How does one antibody grip a surface that is oily in one place and charged in another? The target is a winged helix-turn-helix transcriptional regulator from unclassified Caldilineaceae. Its site combines hydrophobic helix faces, clustered arginines, an exposed glutamate and a strand edge, each with its own chemical demands.

Target sequence: MAPVRRSRDVSVPELSEEPVSESSAKRNATDAATVSLAAAFKAVGHPVRLKILELLSRQSGPMCVCHIESNFVLSQPTISHHLRLLRRAGLVVSERRGTWIYYSTAKEGVATLQQFLNLIMPDHGEHTHGIPN

Starting antibody Fv: VH: QVQLQESGPGLVKPSETLSLTCTVSGYTNDFLVLWNWIRQPFGKGLEWMGYISGLGYTRFNPSLKNRVTISRDTSKNQFSLKLSSVTAADTAVYYCARRLTPYGFHYWGQGTTVTVSS VL: DIQMTQSPSSLSASVGDRVTITCRASQDVDGDLNWYQQKPGKAPKLLIYYADNLESGVPSRFSGSGSGTDYTFTISSLQPEDIATYFCQQSFLLPYTFGGGTKLEIK

Predicted structure:
Amino acid sequence: MAPVRRSRDVSVPELSEEPVSESSAKRNATDAATVSLAAAFKAVGHPVRLKILELLSRQSGPMCVCHIESNFVLSQPTISHHLRLLRRAGLVVSERRGTWIYYSTAKEGVATLQQFLNLIMPDHGEHTHGIPN
Amino acid sequence: QVQLQESGPGLVKPSETLSLTCTVSGYTNDFLVLWNWIRQPFGKGLEWMGYISGLGYTRFNPSLKNRVTISRDTSKNQFSLKLSSVTAADTAVYYCARRLTPYGFHYWGQGTTVTVSS
Amino acid sequence: DIQMTQSPSSLSASVGDRVTITCRASQDVDGDLNWYQQKPGKAPKLLIYYADNLESGVPSRFSGSGSGTDYTFTISSLQPEDIATYFCQQSFLLPYTFGGGTKLEIK
Repeated sequence: MAPVRRSRDVSVPELSEEPVSESSAKRNATDAATVSLAAAFKAVGHPVRLKILELLSRQSGPMCVCHIESNFVLSQPTISHHLRLLRRAGLVVSERRGTWIYYSTAKEGVATLQQFLNLIMPDHGEHTHGIPN
Repeated sequence: QVQLQESGPGLVKPSETLSLTCTVSGYTNDFLVLWNWIRQPFGKGLEWMGYISGLGYTRFNPSLKNRVTISRDTSKNQFSLKLSSVTAADTAVYYCARRLTPYGFHYWGQGTTVTVSS
Repeated sequence: DIQMTQSPSSLSASVGDRVTITCRASQDVDGDLNWYQQKPGKAPKLLIYYADNLESGVPSRFSGSGSGTDYTFTISSLQPEDIATYFCQQSFLLPYTFGGGTKLEIK
């Protein structure tokens, strides 16, 4: 076992609801949202995780763990570690289909990253990224 | 500081639609925020019903067999639950809860009791 | 759905005791397991996320451990204010599921 190498590999600092020394509460609330977003971008920022997301994007439906693993020359624990980081960052969801676990891209997470990137684009238009129905 | 408060009728007749609203104060629309509904039948465990994201994406507990709808009104900082075709089994305390994706449910409303009875 | 089985369902202990509560998942949840405290008439309060991470503001006497299907929640020295029901919850698969709870009392 890679040691419970840490659910903390996403490098998420302490949550923003730490007890206040008065000014902390507002800073922590703002910091928590920024920290969450940064953790999600950090989760995307790895060659294996980018490839996993790319593989999932090419499928019309969820992809089983064994099929994901077959696309890499990496150990099963290593692939599972990357999937855990993506799942905990909200970028993939897992679901059971029969006796097997399947993964798919989490639109709710990926769209949020897309929205942020659109927000920081240089001003070439008054474009608001729409909310999907 | 984020605060959540549930509101809605405490009594609903069988076969009708349960409708609740969660009002959020102290915050609007955070990145990677999931706005959840979770219920607790009396003397029993908690059941996750579904969520809506800051961008309007929803996911629901399949055990509710498409009876659940979650929607949001960003202009009022509210999100709502509708549960159709209720029975006595839907009698519970209903909580709204906020989750930032890399963490658990860290902000909860106080809960509201809904009784399904003739 | 992943079934979460807590043990024991109720527990009495003295102030200062070490308290241990276990949670077994019906399948591997890969450490995506959280612990909550619920006092009567109140909403649950998050204590531990992802098996062993202490939520901000939670006293250090609370801790979690485990992997795979078996998880443990520990109070190192029980205090009077720790009287509550404790729940585990998995976030590995949708739908998220909760354990049945462990009611903790002071004898």

Numbering runs sequentially along each chain. Every structure and verdict here is computed, and none has been checked by experiment. Each variant is compared with the working design, the best so far.

What happens with light-chain Asp30→Ser and Asp32→Asn in CDR-L1, plus Glu55→Val in CDR-L2?

Result: Predicted binding is far weaker, and the model cannot place the antibody reliably. Asp30 forms salt bridges with target Arg84 and Arg87, and Asp32 with Arg87 and Arg88. Neutral replacements cannot, a likely cause, although the swap at noncontacting Glu55 may contribute.

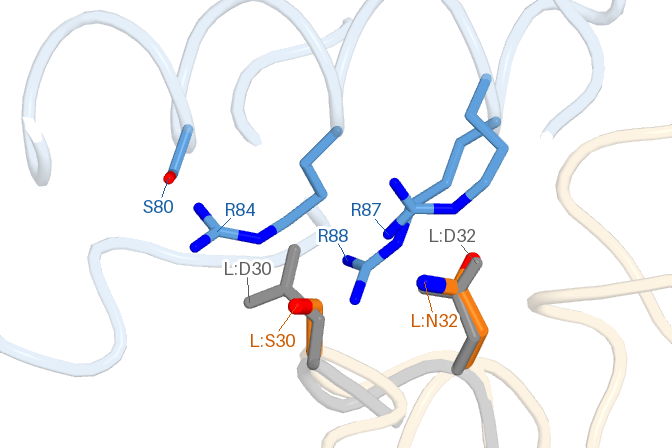
Light-chain Asp30→Ser and Asp32→Asn, overlaid on the earlier pose near target Arg84, Arg87 and Arg88, with old side chains gray, new ones orange and target residues blue. Dashes in these pictures mark polar contacts in a single prediction; some don't hold up in repeat predictions, and the text doesn't count them.

How about heavy-chain Leu55→Phe and His106→Phe with light-chain Gly31→Leu?

Result: This variant comes out far behind in the prediction. In CDR-H2, Phe55 keeps leucine's contacts with target Ala111 and Thr112 and adds Gln115, while Phe106 stays clear. But the pose shifts, and light-chain positions 30 and 31 lose their backbone hydrogen bonds to target Arg88. Leucine may distort a loop that glycine accommodates.

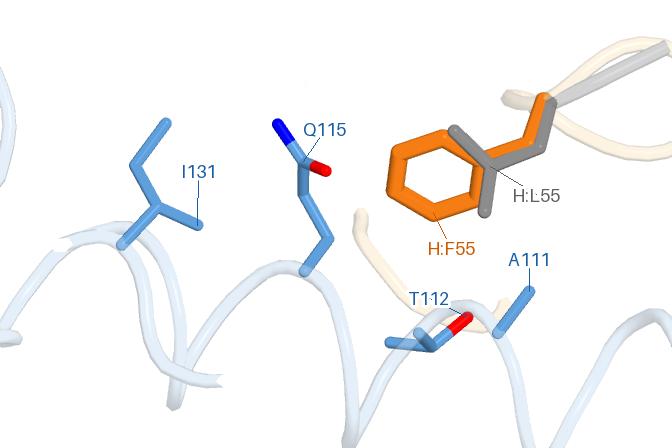
Heavy-chain Leu55→Phe near target Ala111, Thr112 and Gln115.

What do heavy-chain Ser53→Asn and light-chain Glu55→Leu do?

Result: Predicted binding weakens sharply, with no dependable pose. Ser53 only grazes target Glu108 and Glu55 has no lasting contact, so the contacts leave this unexplained.

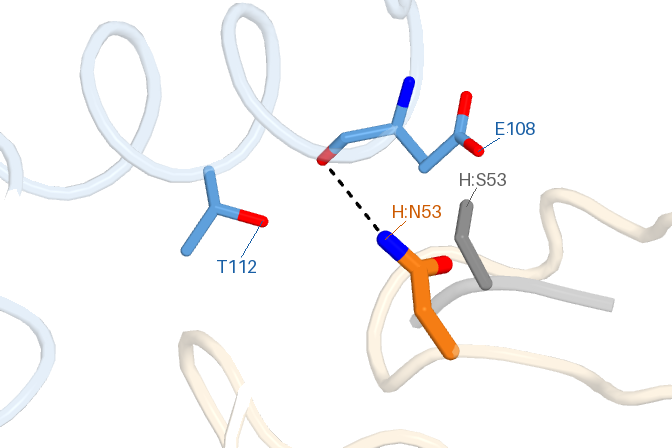
Heavy-chain Ser53→Asn near target Glu108 and Thr112.

What follows from heavy-chain Phe31→Asp, Leu55→Thr and Thr101→Phe, one in each CDR?

Result: The variant comes out ahead in the prediction, and all three swaps enter the working design. Asp31 gives up target Leu37 and Phe116, keeping Thr112. Thr55 retains its packing and hydrogen-bonds to the target's Glu108 backbone. Phe101 extends from target Gly90 to Ala89 and gains a backbone hydrogen bond with Ser36. These gains plausibly outweigh the loss, but the credit cannot be divided.

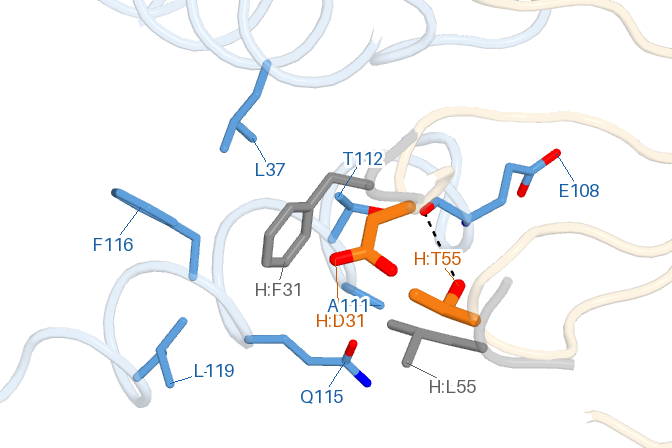
Heavy-chain Leu55→Thr and Phe31→Asp near target Leu37, Glu108, Thr112 and Phe116.

Does light-chain Leu93→Val, in CDR-L3, matter?

Result: Predicted binding is stronger, so Val93 is kept. Both side chains touch target Ser94, Glu95 and Ile101, but the pose shifts and light-chain Leu94 forms a backbone-to-backbone hydrogen bond with target Ser94. The shorter, beta-branched valine may help the loop align with the strand.

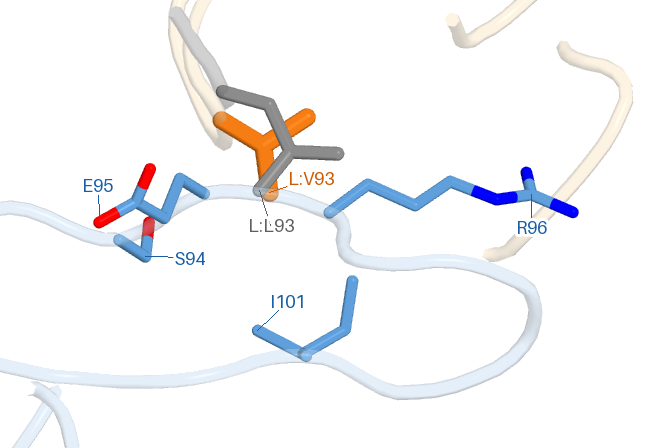
Light-chain Leu93→Val beside target Ser94, Glu95 and Ile101.

What about heavy-chain Phe101→Met with light-chain Ser56→Lys and Leu94→Gln?

Result: The prediction is about level, so the working design stands. Met101 reproduces phenylalanine's contacts, suggesting that a ring is optional. Gln94 loses packing against target Val93 but preserves the backbone bond, and position 56 remains off the interface.

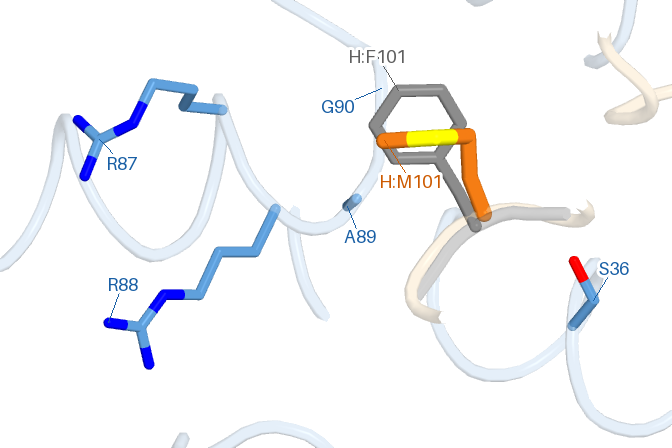
Heavy-chain Phe101→Met near target Ser36, Ala89 and Gly90.

How do heavy-chain Asp31→Tyr, Thr55→Ser and Tyr103→Phe fare?

Result: Predicted binding hardly moves, and none is kept. Tyr31 reaches target Leu37 and Phe116, while Ser55 keeps its hydrogen bond but leaves Ala111 and Thr112. Position 103, in CDR-H3, stays peripheral.

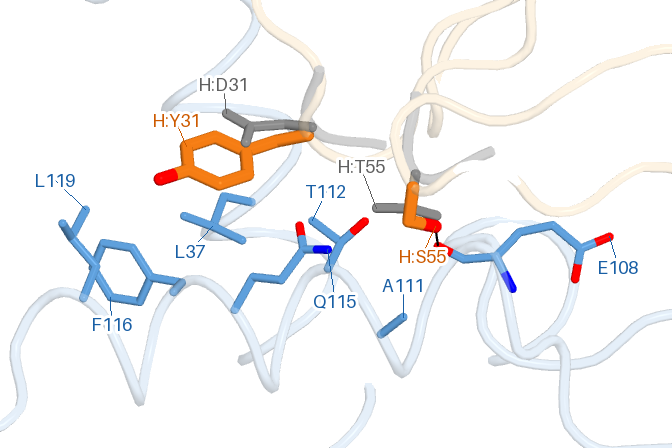
Heavy-chain Thr55→Ser and Asp31→Tyr near target Leu37, Ala111, Thr112 and Phe116.

And heavy-chain Asn29→Val, in CDR-H1?

Result: It falls behind in the prediction. Asparagine rests against target Ala33, whereas valine finds no steady partner, and heavy-chain Thr55 loses its bond to target Glu108. Valine may suit this loop's shape less well.

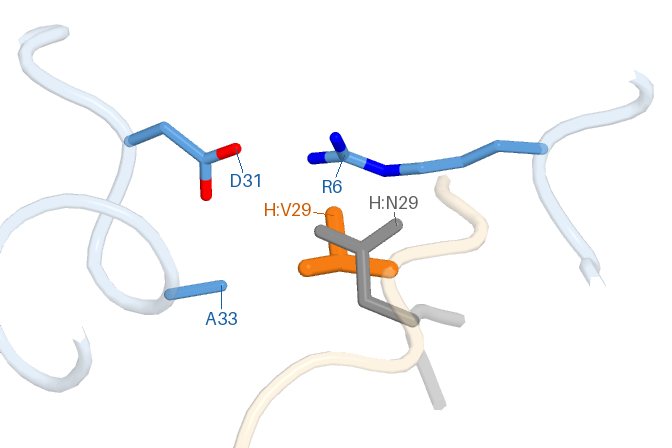
Heavy-chain Asn29→Val near target Arg6, Asp31 and Ala33.

What does heavy-chain Phe101→Lys do?

Result: Predicted binding is much weaker, and no convincing placement emerges. Phenylalanine lies against target Ala89 and Gly90, next to Arg87 and Arg88. Lysine would bring positive charge to a nonpolar spot bordered by like charges, a probable mismatch.

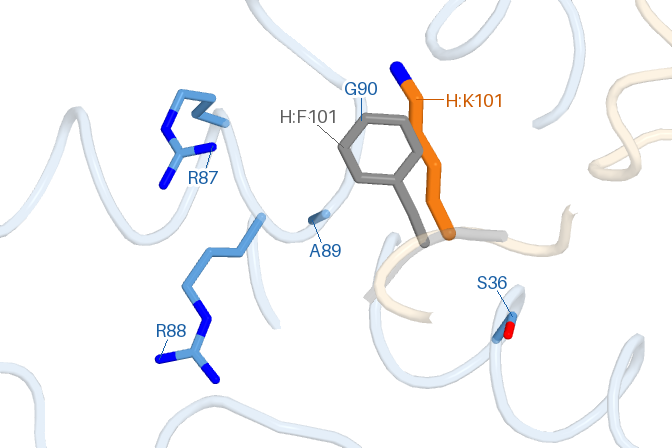
Heavy-chain Phe101→Lys near target Arg87, Arg88, Ala89 and Gly90.

What does heavy-chain Asp31→Tyr do alone?

Result: The prediction is essentially unchanged, and Asp31 stays. Tyrosine adds target Ala33, Leu37 and Phe116 to aspartate's contact with Thr112, while heavy-chain Leu32 loses target Gly109. Touching more surface need not improve a design.

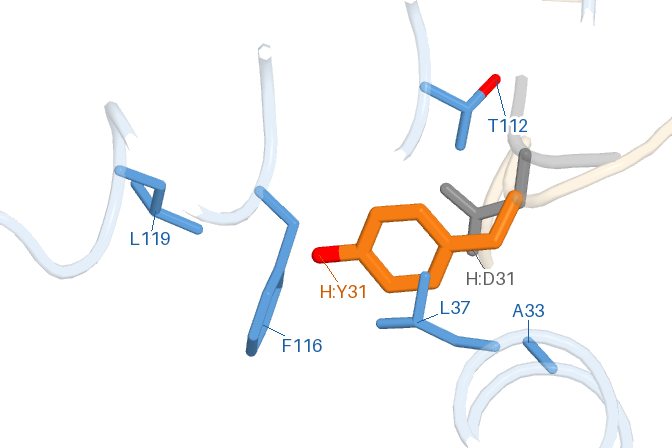
Heavy-chain Asp31→Tyr near target Ala33, Leu37, Thr112 and Phe116.

How about heavy-chain Asn29→Lys, Leu32→His and Tyr103→His?

Result: Predicted binding is similar, so the working design remains. In a shifted pose, His32 trades target Leu37, Ala40 and Gly109 for Gly90 and a hydrogen bond to the Ala89 backbone, perhaps an even exchange. Lys29 only brushes target Ala33, and His103 has no steady contact.

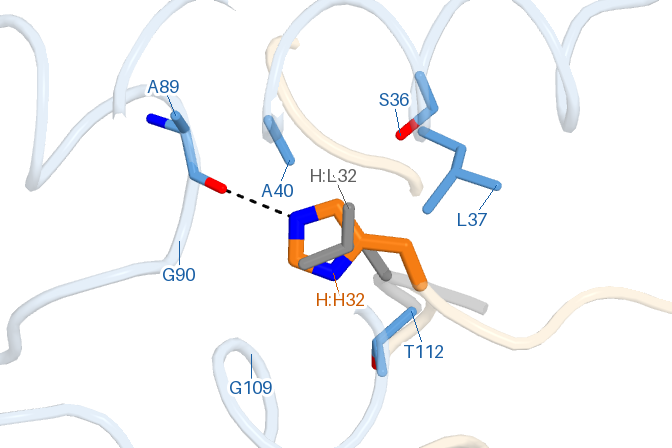
Heavy-chain Leu32→His near target Leu37, Ala40, Ala89 and Gly90.

What comes of heavy-chain Asp30→Ile in CDR-H1 and Phe105→Met in CDR-H3?

Result: The pair comes out ahead in the prediction and joins the working design. Asp30 scarcely reaches target Thr112, but as the pose shifts, Ile30 nestles against Leu37, Gln115, Phe116 and Leu119. Heavy-chain Leu32 also gains a backbone hydrogen bond with target Ser36. Covering this oily patch is the likelier explanation, though an indirect effect from noncontacting Met105 is possible.

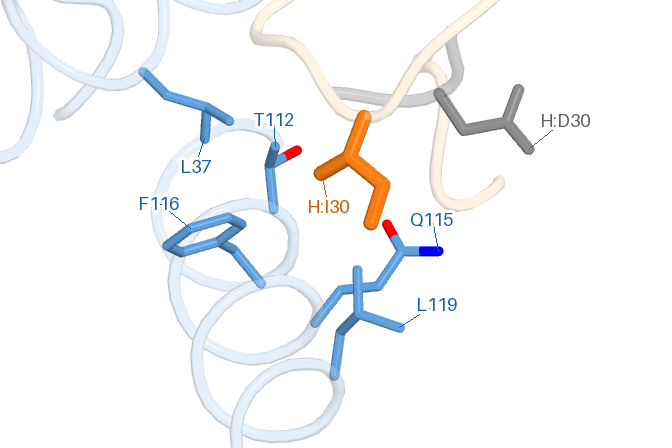
Heavy-chain Asp30→Ile near target Leu37, Gln115, Phe116 and Leu119, with the old binder overlaid on the new pose.

What happens with heavy-chain Ile30→Val, Asp31→Asn and Phe101→Asn?

Result: Predicted binding is weaker. Val30 leaves the oily patch for target Ala33, Asn31 moves from Ala33 to a backbone bond with Thr112, and Asn101 loses the contact phenylalanine now makes with Arg88. Reduced hydrophobic burial may be the cost.

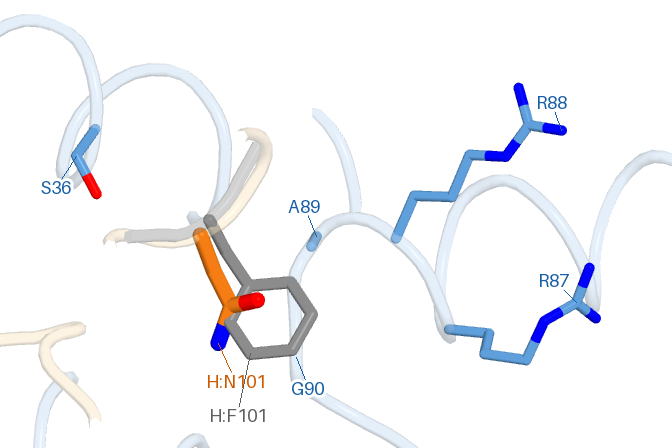
Heavy-chain Phe101→Asn near target Ser36, Arg88, Ala89 and Gly90.

What about light-chain Gly31→Glu, Tyr50→Arg and Phe92→Leu?

Result: The prediction puts this variant behind. Glu31, like the glycine, only skims target Arg88. Arg50 replaces a neutral ring against that arginine with a like charge, and Leu92 keeps target Arg87 and Ser94 but loses Ile101. Repulsion and thinner packing could both contribute.

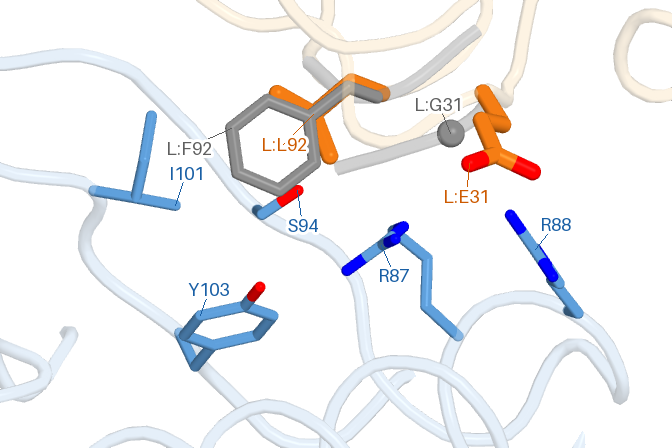
Light-chain Phe92→Leu and Gly31→Glu near target Arg87, Arg88 and Ile101.

How do heavy-chain Ile30→Leu and Phe101→Thr compare?

Result: They come out behind in the prediction. Leu30 keeps target Gln115 and Phe116 but exchanges Leu37 and Leu119 for Thr112. Thr101 holds the backbone bond with target Ser36 and touches Gly90, yet loses Arg88 and Ala89. Shape and reach seem to matter, though neither swap is isolated.

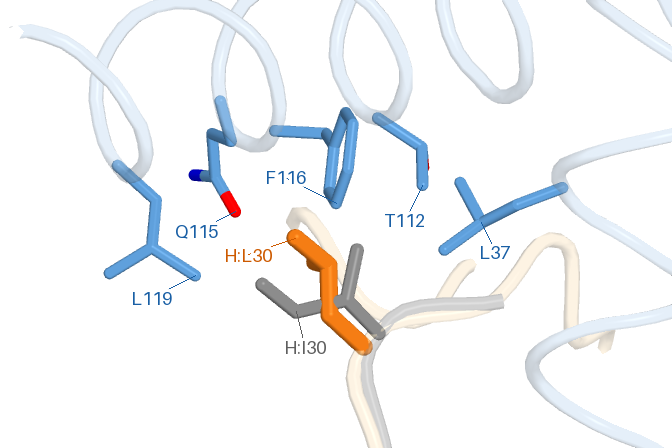
Heavy-chain Ile30→Leu near target Leu37, Thr112, Phe116 and Leu119.

What do heavy-chain Ile30→Tyr and Thr55→Lys do with light-chain Val93→Tyr?

Result: Predicted binding is far weaker. Lys55 adds target Gln115 and Tyr93 adds Arg96, but the pose shifts, Tyr30 all but leaves the oily patch, and heavy-chain Leu32 loses its bond with target Ser36. The larger side chains may prevent close seating.

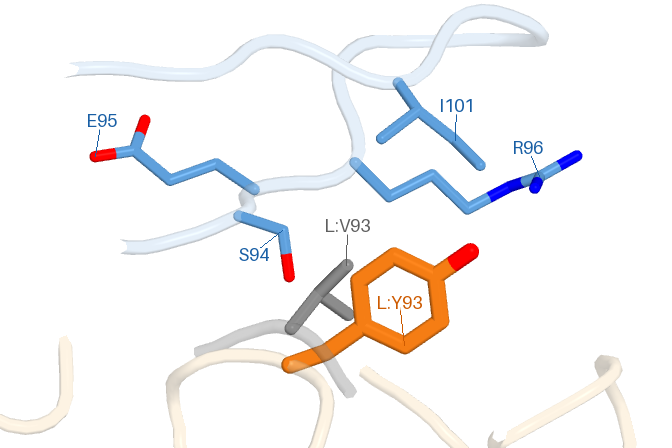
Light-chain Val93→Tyr beside target Ser94, Glu95, Arg96 and Ile101.

The best design overall therefore carries heavy-chain Asp30→Ile, Phe31→Asp, Leu55→Thr, Thr101→Phe and Phe105→Met, plus light-chain Leu93→Val. It comes out far ahead of the start in the prediction, with a confidently modelled interface.

Final design: VH: QVQLQESGPGLVKPSETLSLTCTVSGYTNIDLVLWNWIRQPFGKGLEWMGYISGTGYTRFNPSLKNRVTISRDTSKNQFSLKLSSVTAADTAVYYCARRLFPYGMHYWGQGTTVTVSS VL: DIQMTQSPSSLSASVGDRVTITCRASQDVDGDLNWYQQKPGKAPKLLIYYADNLESGVPSRFSGSGSGTDYTFTISSLQPEDIATYFCQQSFVLPYTFGGGTKLEIK

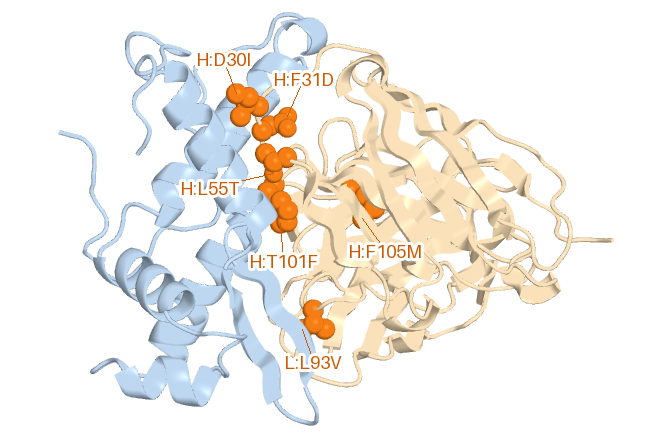
The final complex, with the target pale blue, the binder pale orange and side chains that differ from the start as orange spheres.

So what does this target want? On the heavy chain, the predictions favor isoleucine at 30 against target Leu37, Phe116 and Leu119, and a sizeable nonpolar residue at 101, phenylalanine or methionine, over target Ala89 and Gly90. Asn29 and a small Thr55 fit the favored designs, while position 31 accepted aspartate or tyrosine when tested. Heavy-chain Tyr51 and Arg59, never varied, supply a hydrogen bond and a salt bridge to target Glu108.

On the light chain, the predictions favor Asp30 and Asp32 facing the target's arginines, aromatic Tyr50 and Phe92 alongside, and compact Val93 where the loop pairs with target Ser94. They disfavor lysine at heavy-chain 101 and valine at heavy-chain 29. Less certainly, since these swaps come in groups, they argue against replacing heavy-chain Ile30 or light-chain Gly31 or Glu55, neutralizing the light-chain aspartates, or placing positive charge beside target Arg88.